The target is a phage protein, or possibly one domain of it: MTDYKQRFIEEYKQLKDRVQKLQRTLDRHHAGTLGFTPDCPIELLSKQLLTMIDYKNILEERAEIEHIELAH

The starting binder is a nanobody of 126 residues: QVQLVESGGGLVQAGGSLRLSCAVSGRIARNSLLGWFRQAPGKEREFVATINSGGEFRLYADSVKGRFTISRDTAKNMVFLQMNSLKIEDTALYYCAVLDRSNLPGITKPEEYAYWGQGTQVTVSS

Predicted complex (target, then binder):
């Protein structure tokens, strides 16, 4: 595996993890189980989350084109 | 063409629960949002909740905080709305809708959603 492909996979993994964590924060806010009040409006955090998901989906498309196996 | 069929509405006492279902037929883009809206008599259509096609994104209206949960079964092409702790104010015709987005439009705005179901009535009694 080349250094480029290793960095690509790591970027994807980090992004996927951040997507999951941000959505979890928004879910806990909705449920009333978040231990703090976010400083940013929920709408702005939701926009950020959608943007991150779009980016993640583009990385998945690139990986298919470049034949990069995305890890579990 | 996308077709949407809602079900699961009915009469329920305040404090009770209902689960709404939306069967989706046709192709939905990966970046699409599937949403629930509701309309009470004499009021404008109101955003309730939305979920993306992959189930990775969820957003809720403040009015349903802590009470409603949106979920998705991608294998069966279904969207669900679990409604708990129902209030008389939740009485409305509930619609399932799809937003095919190419950018970041107003995802809580009914006018941005291209496809709509016929609606299922939810009536909450005291």
């Amino acid at each position: 595996m080349t250094d480029y492909k290793q960095r690509f996979i790591e970027e994807y993994k980090q992004l996927k993890d951040r997507v999951q964590k941000l959505q979890r924060t928004l879910d806990r806010h909705h449920a009333g189980t978040l231990g703090f009040t976010p400083d940013c409006p929920i709408e702005l955090l939701s926009k950020q989350l959608l943007t991150m998901i779009d980016y993640k989906n583009i990385l998945e498309e690139r990986a298919e084109i470049e034949h990069i196996e995305l890890a579990h | 063409q996308v077709q949407l069929v809602e079900s699961g509405g009915g009469l329920v006492q305040a404090g009770g629960s209902l689960r709404l279902s939306c069967a989706v037929s046709g192709r939905i883009a990966r970046n699409s949002l599937l949403g629930w809206f509701r309309q009470a008599p004499g009021k404008e259509r109101e955003f309730v909740a939305t979920i993306n096609s992959g189930g990775e994104f969820r957003l809720y209206a403040d009015s349903v905080k802590g009470r409603f949960t949106i979920s998705r079964d991608t294998a069966k092409n279904m969207v669900f709305l679990q409604m708990n702790s129902l209030k008389i104010e939740d009485t409305a015709l509930y619609y399932c809708a799809v937003l095919d987005r190419s950018n970041l439009p107003g995802i809580t705005k009914p006018e941005e959603y291209a496809y709509w179901g016929q609606g299922t009535q939810v009536t909450v009694s005291s």

The site is almost entirely helical. Its nonpolar residues include the target's L49, L50 and I53, and its polar ones include Q23, D27, H30, S46, D54, K56, N57 and E60. Numbering runs sequentially along each chain, without an antibody scheme. Every structure and binding verdict here comes from computation rather than experiment. Replacements are always in the binder, and each candidate is compared with the parent sequence, the best design so far.

What happens to predicted binding with R58I and R101S? It gets much weaker. In the parent sequence, R58 in CDR2 forms a salt bridge with the target's D27, rests against its Q23 and hydrogen-bonds to that residue through the backbone. R101 in CDR3 pairs with the target's D54. Neither isoleucine nor serine is charged, and the candidate has no reliable bound pose, plausibly because both bridges go at once.

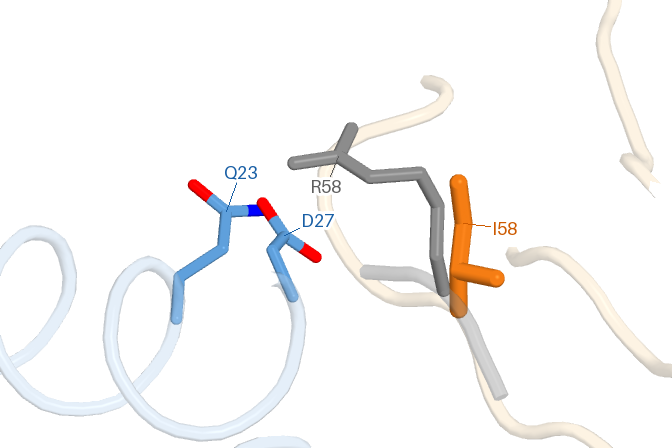
R58I near the target's Q23 and D27, with the old side chain gray, the new one orange and target residues blue. These views use one predicted model apiece and draw its polar contacts as dashes; the text follows the consensus of the predictions, so the two can differ.

Would ordering P105L with I107V give a better binder? Yes, a better one is predicted. Both lie in CDR3. Position 105 makes no lasting contact before or after, and the smaller V107 only grazes the target's L50, where isoleucine packed. The binder's R101 now leans on that leucine, but the contacts do not clearly explain the gain. Both replacements enter the parent sequence.

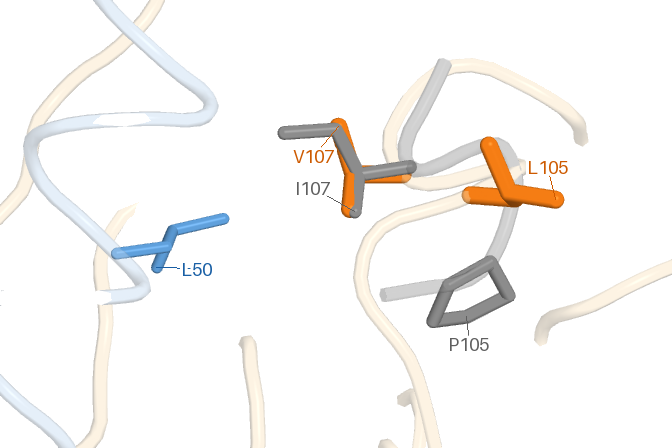
I107V and P105L with the target's L50.

Is modelled binding diminished in the R30H, R101M variant? Yes, greatly. R30 in CDR1 packs against and hydrogen-bonds to the target's N57 and bridges to its E60, while R101 touches the target's L50 and D54. Neither new residue keeps a stable contact. Histidine is short and mostly neutral and methionine is uncharged, so the lost charge pairs are a likely cause.

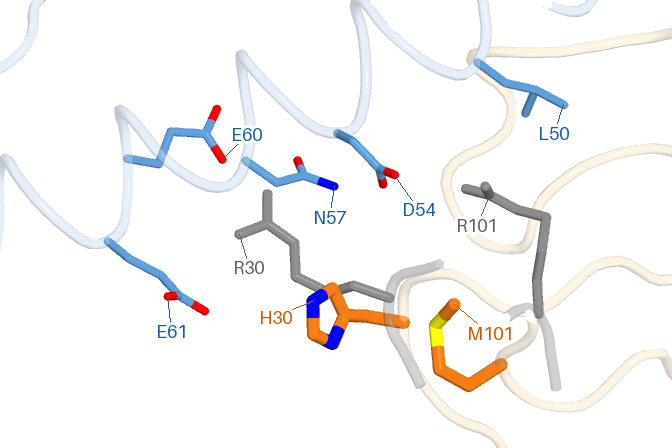
R30H and R101M with the target's L50, D54, N57 and E60.

What do F57Y and R58K do to predicted binding? They weaken it. In CDR2, tyrosine keeps phenylalanine's packing on the target's S46, L49 and L50 and adds a hydrogen bond to the serine. K58, however, loses the target's Q23 and scarcely reaches D27. Charge alone seems insufficient there, perhaps because lysine lacks arginine's reach and broad hydrogen-bonding tip.

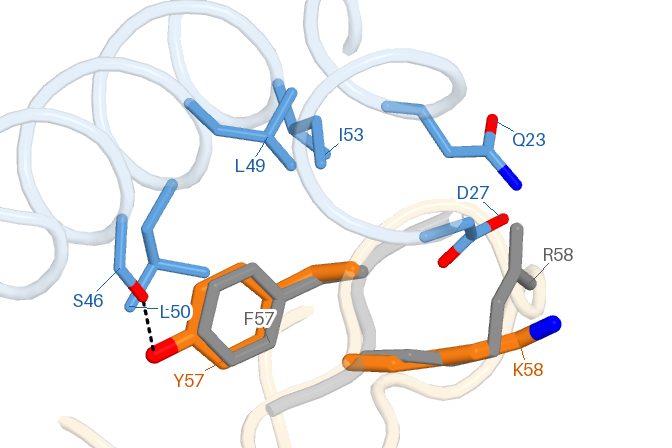
F57Y and R58K with the target's Q23, D27, S46, L49 and L50.

Would R30K with S102R make a better binder? Yes, according to the prediction. K30 keeps the packing on the target's N57 and the bridge to its E60. It gives up a hydrogen bond, but also arginine's close approach to the target's like-charged K56, which may relieve repulsion. Position 102 in CDR3 has no persistent contact either way. The pair is carried forward, with neither credited alone.

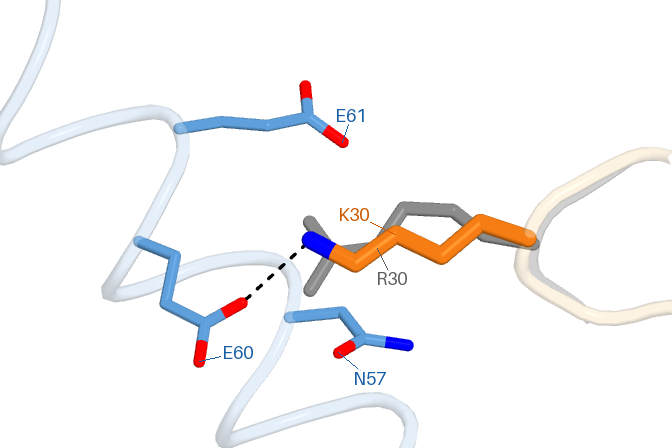
R30K with the target's N57, E60 and E61.

Is computed binding diminished by K30H and F57M? Yes, sharply. Histidine at binder position 30 again fails to engage the target's N57 and E60. Flexible M57 still covers the target's L49 and L50 but leaves S46, which the ring reached. New packing by the binder's L33 and L104, on the target's L50 and K47 respectively, evidently does not compensate.

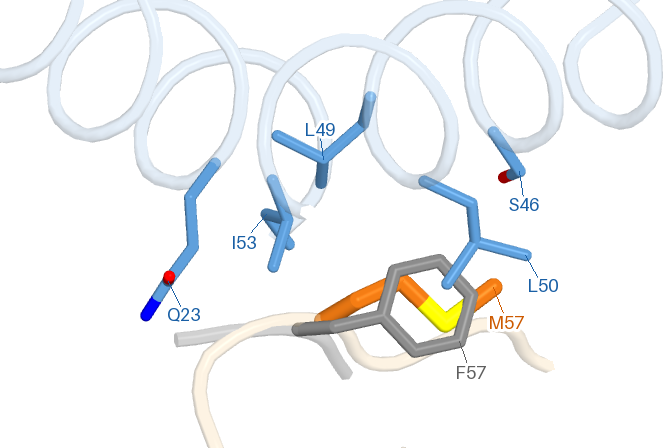
F57M with the target's S46, L49, L50 and I53.

What happens to predicted binding if we go with N103T and L104Q? It improves. Neither new CDR3 residue holds a contact, and L104's packing on the target's L50 disappears. Yet the binder's R102 takes over from R101 against the target's L50 and D54, and its F57 extends to the target's I53. The gain may come from the loop settling differently. Both replacements join the parent sequence.

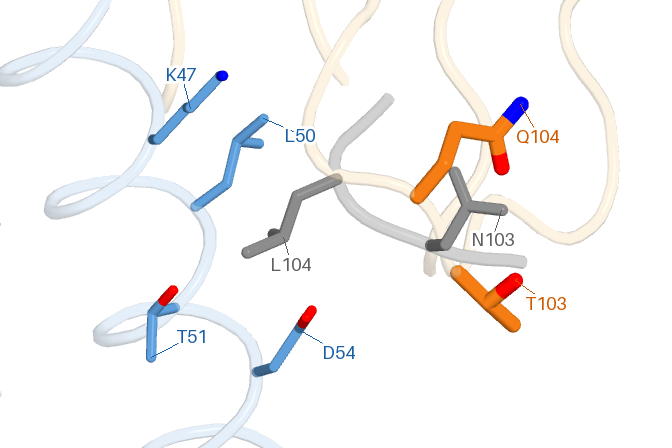
L104Q and N103T with the target's K47, L50, T51 and D54.

Would ordering E56S with R102W give a better binder? No, a far worse one is expected. E56 in CDR2 lies against the target's I53 and bridges to its K56, whereas serine only brushes the surface. W102 packs on the target's L50 and I53 but cannot replace arginine's bridge to D54, and the binder's V107 slips off that same leucine. Nonpolar bulk appears a poor trade for two charge pairs.

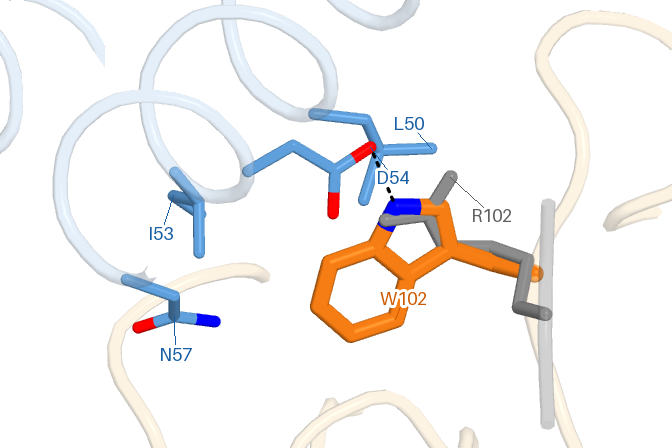
R102W with the target's L50, I53, D54 and N57.

Is predicted binding diminished in the R58E, L105I variant? Yes, severely. I105 packs on the target's K47, as L105 does in the current parent sequence. E58 puts a negative charge beside the target's D27, turning attraction into probable repulsion. The binder's F57, L59 and V107 also lose packing, although its G55 gains a backbone hydrogen bond to the target's Q23.

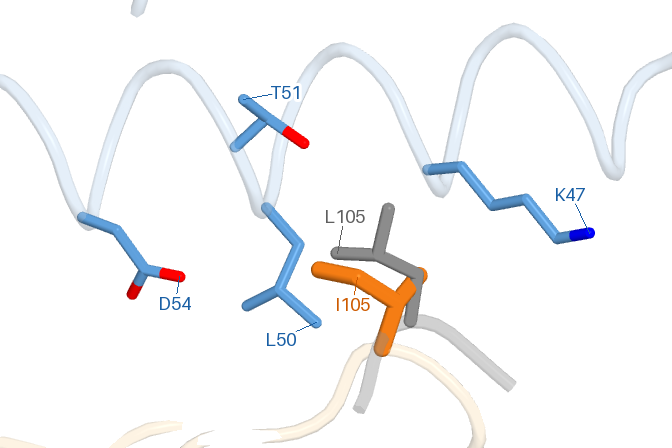
L105I with the target's K47, L50, T51 and D54.

How does modelled binding respond to E56D and R58V? It falls steeply. D56 preserves glutamate's contacts with the target's I53 and K56. V58 retains the backbone hydrogen bond to the target's Q23 but loses the packing there and the bridge to D27. The binder's K30 also loses its bridge, and V107 its packing. The backbone bond seems unable to stand in for arginine's side chain.

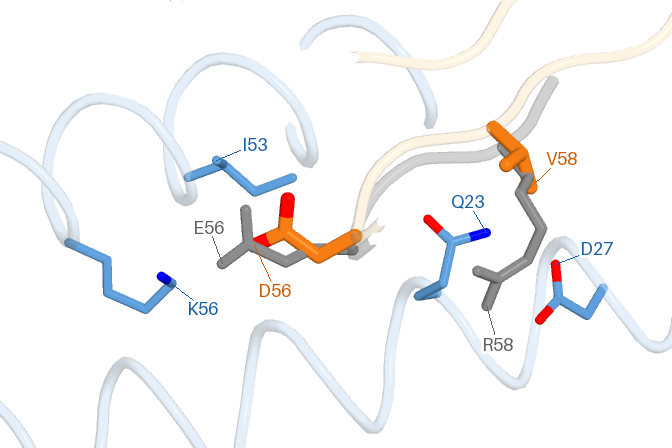
E56D and R58V with the target's Q23, D27, I53 and K56.

Would R58H with L105K be a better binder? No, it is predicted to be much worse. H58 packs on the target's Q23 and hydrogen-bonds to both Q23 and D27, but forms no salt bridge. K105 abandons the target's K47, perhaps repelled by it, and the binder's V107 leaves the target's L50. Either replacement could account for the loss.

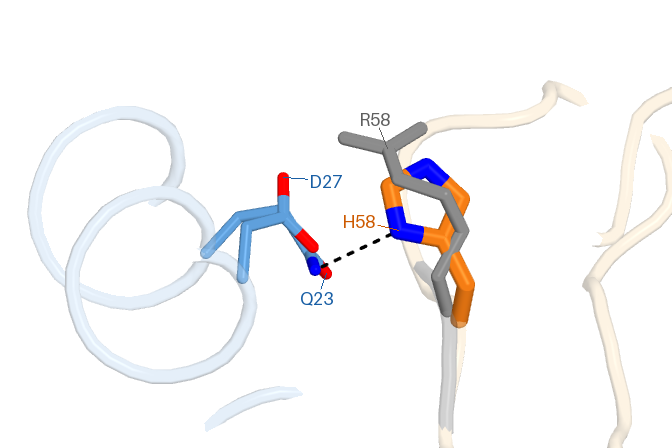
R58H with the target's Q23 and D27.

Is computed binding diminished with R58Y and V107I? Yes, by a wide margin. I107 restores the starting residue and packs on the target's L50 as valine does, while Y58 hardly meets the target's Q23 or D27. The binder's L33 gains packing on that leucine and its T108 a hydrogen bond to the target's E43, yet the missing arginine appears to outweigh both.

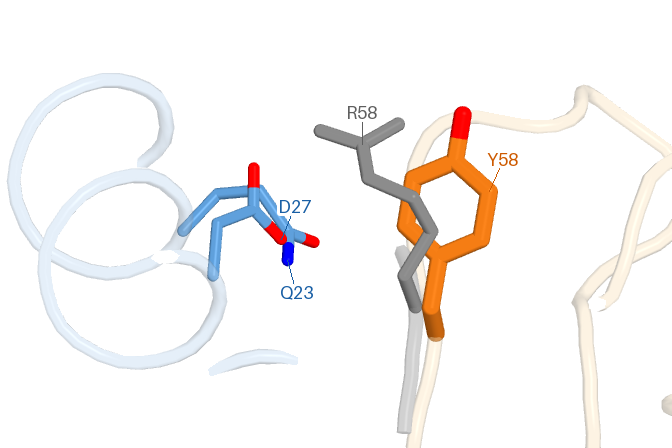
R58Y with the target's Q23 and D27.

What happens to predicted binding with F57Y and L59I? It gets weaker. Y57 stays on the target's L49, L50 and I53 but loses S46. In CDR2, L59 also packs on that serine, which I59 merely skims, and the binder's V107 loses the target's L50. These modest changes in shape may loosen a close fit.

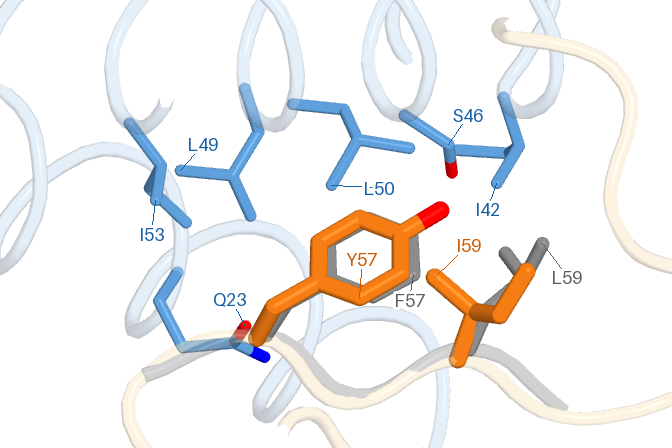
F57Y and L59I with the target's S46, L49, L50 and I53.

Would ordering F57K with R102H give a better binder? No, a much poorer one is predicted. No dependable pose emerges, so the new contacts are unknown. Lysine would bring charge to the target's nonpolar L49, L50 and I53, where phenylalanine sits, and histidine would probably forfeit R102's bridge to the target's D54.

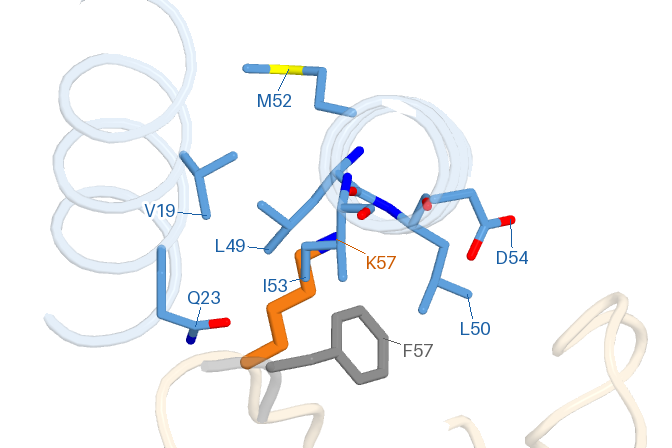
F57K laid onto the parent sequence's pose, with the target's L49, L50 and I53.

Is modelled binding diminished in the L59N, R102K variant? Yes, it is reduced. Polar N59 keeps little of leucine's contact with the target's S46, and K102 holds neither its L50 nor its D54. The binder's R101 resumes both of those contacts, which may cushion the loss. Its Q104 gains the target's K47, while its V107 loses packing.

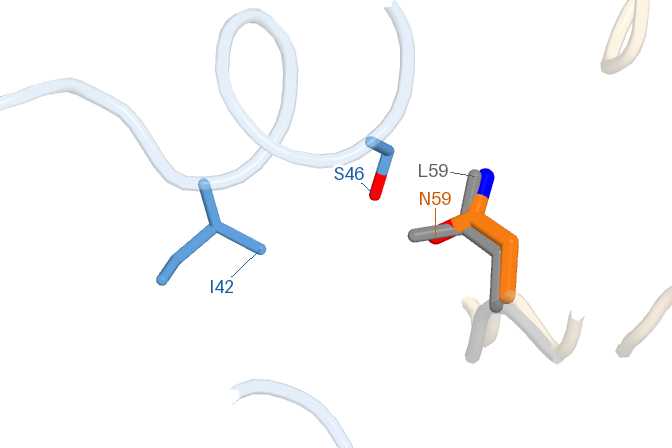
L59N with the target's I42 and S46.

What do E56L and L59F do to predicted binding? They weaken it. F59 spreads beyond the target's S46 onto I42 and E43, but L56 loses glutamate's bridge to the target's K56 and most of its contact with I53. The binder's R101 replaces R102 at the target's D54, and both R102 and V107 leave its L50. Any benefit from the larger ring seems outweighed.

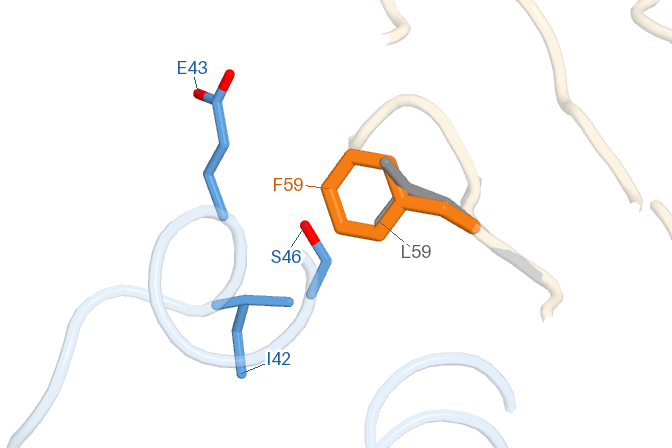
L59F with the target's I42, E43 and S46.

The best design carries R30K, S102R, N103T, L104Q, P105L and I107V. It has a confidently modelled interface and is predicted to bind far better than the start: QVQLVESGGGLVQAGGSLRLSCAVSGRIAKNSLLGWFRQAPGKEREFVATINSGGEFRLYADSVKGRFTISRDTAKNMVFLQMNSLKIEDTALYYCAVLDRRTQLGVTKPEEYAYWGQGTQVTVSS

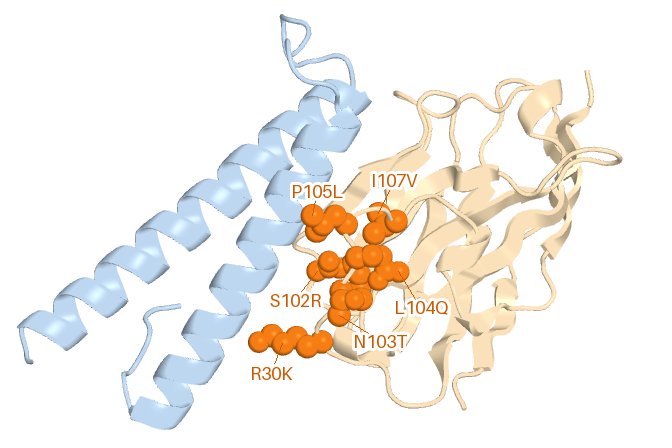
The final complex, with the target pale blue, the binder pale orange and side chains that differ from the start as orange spheres.

What does this target want from a binder? The predictions favor nonpolar packing flanked by matched charges, though replacements always came in pairs, so individual preferences are inferences. The binder's F57 covers the target's S46, L49, L50 and I53, supported by binder residues L59, L105 and V107 on the target's S46, K47 and L50 respectively. The binder's framework residues Y60, K65, G66 and F68, never varied, hold the target's H30.

For charge, the favored binder has arginine at 58 facing the target's D27, lysine or arginine at 30 facing its E60, an acidic residue at 56 facing its K56, and a CDR3 arginine, best placed at 102, facing its D54. The predictions argue against replacing the binder's R58 or F57, even conservatively, against histidine at its position 30, and against trading salt bridges for extra nonpolar contact.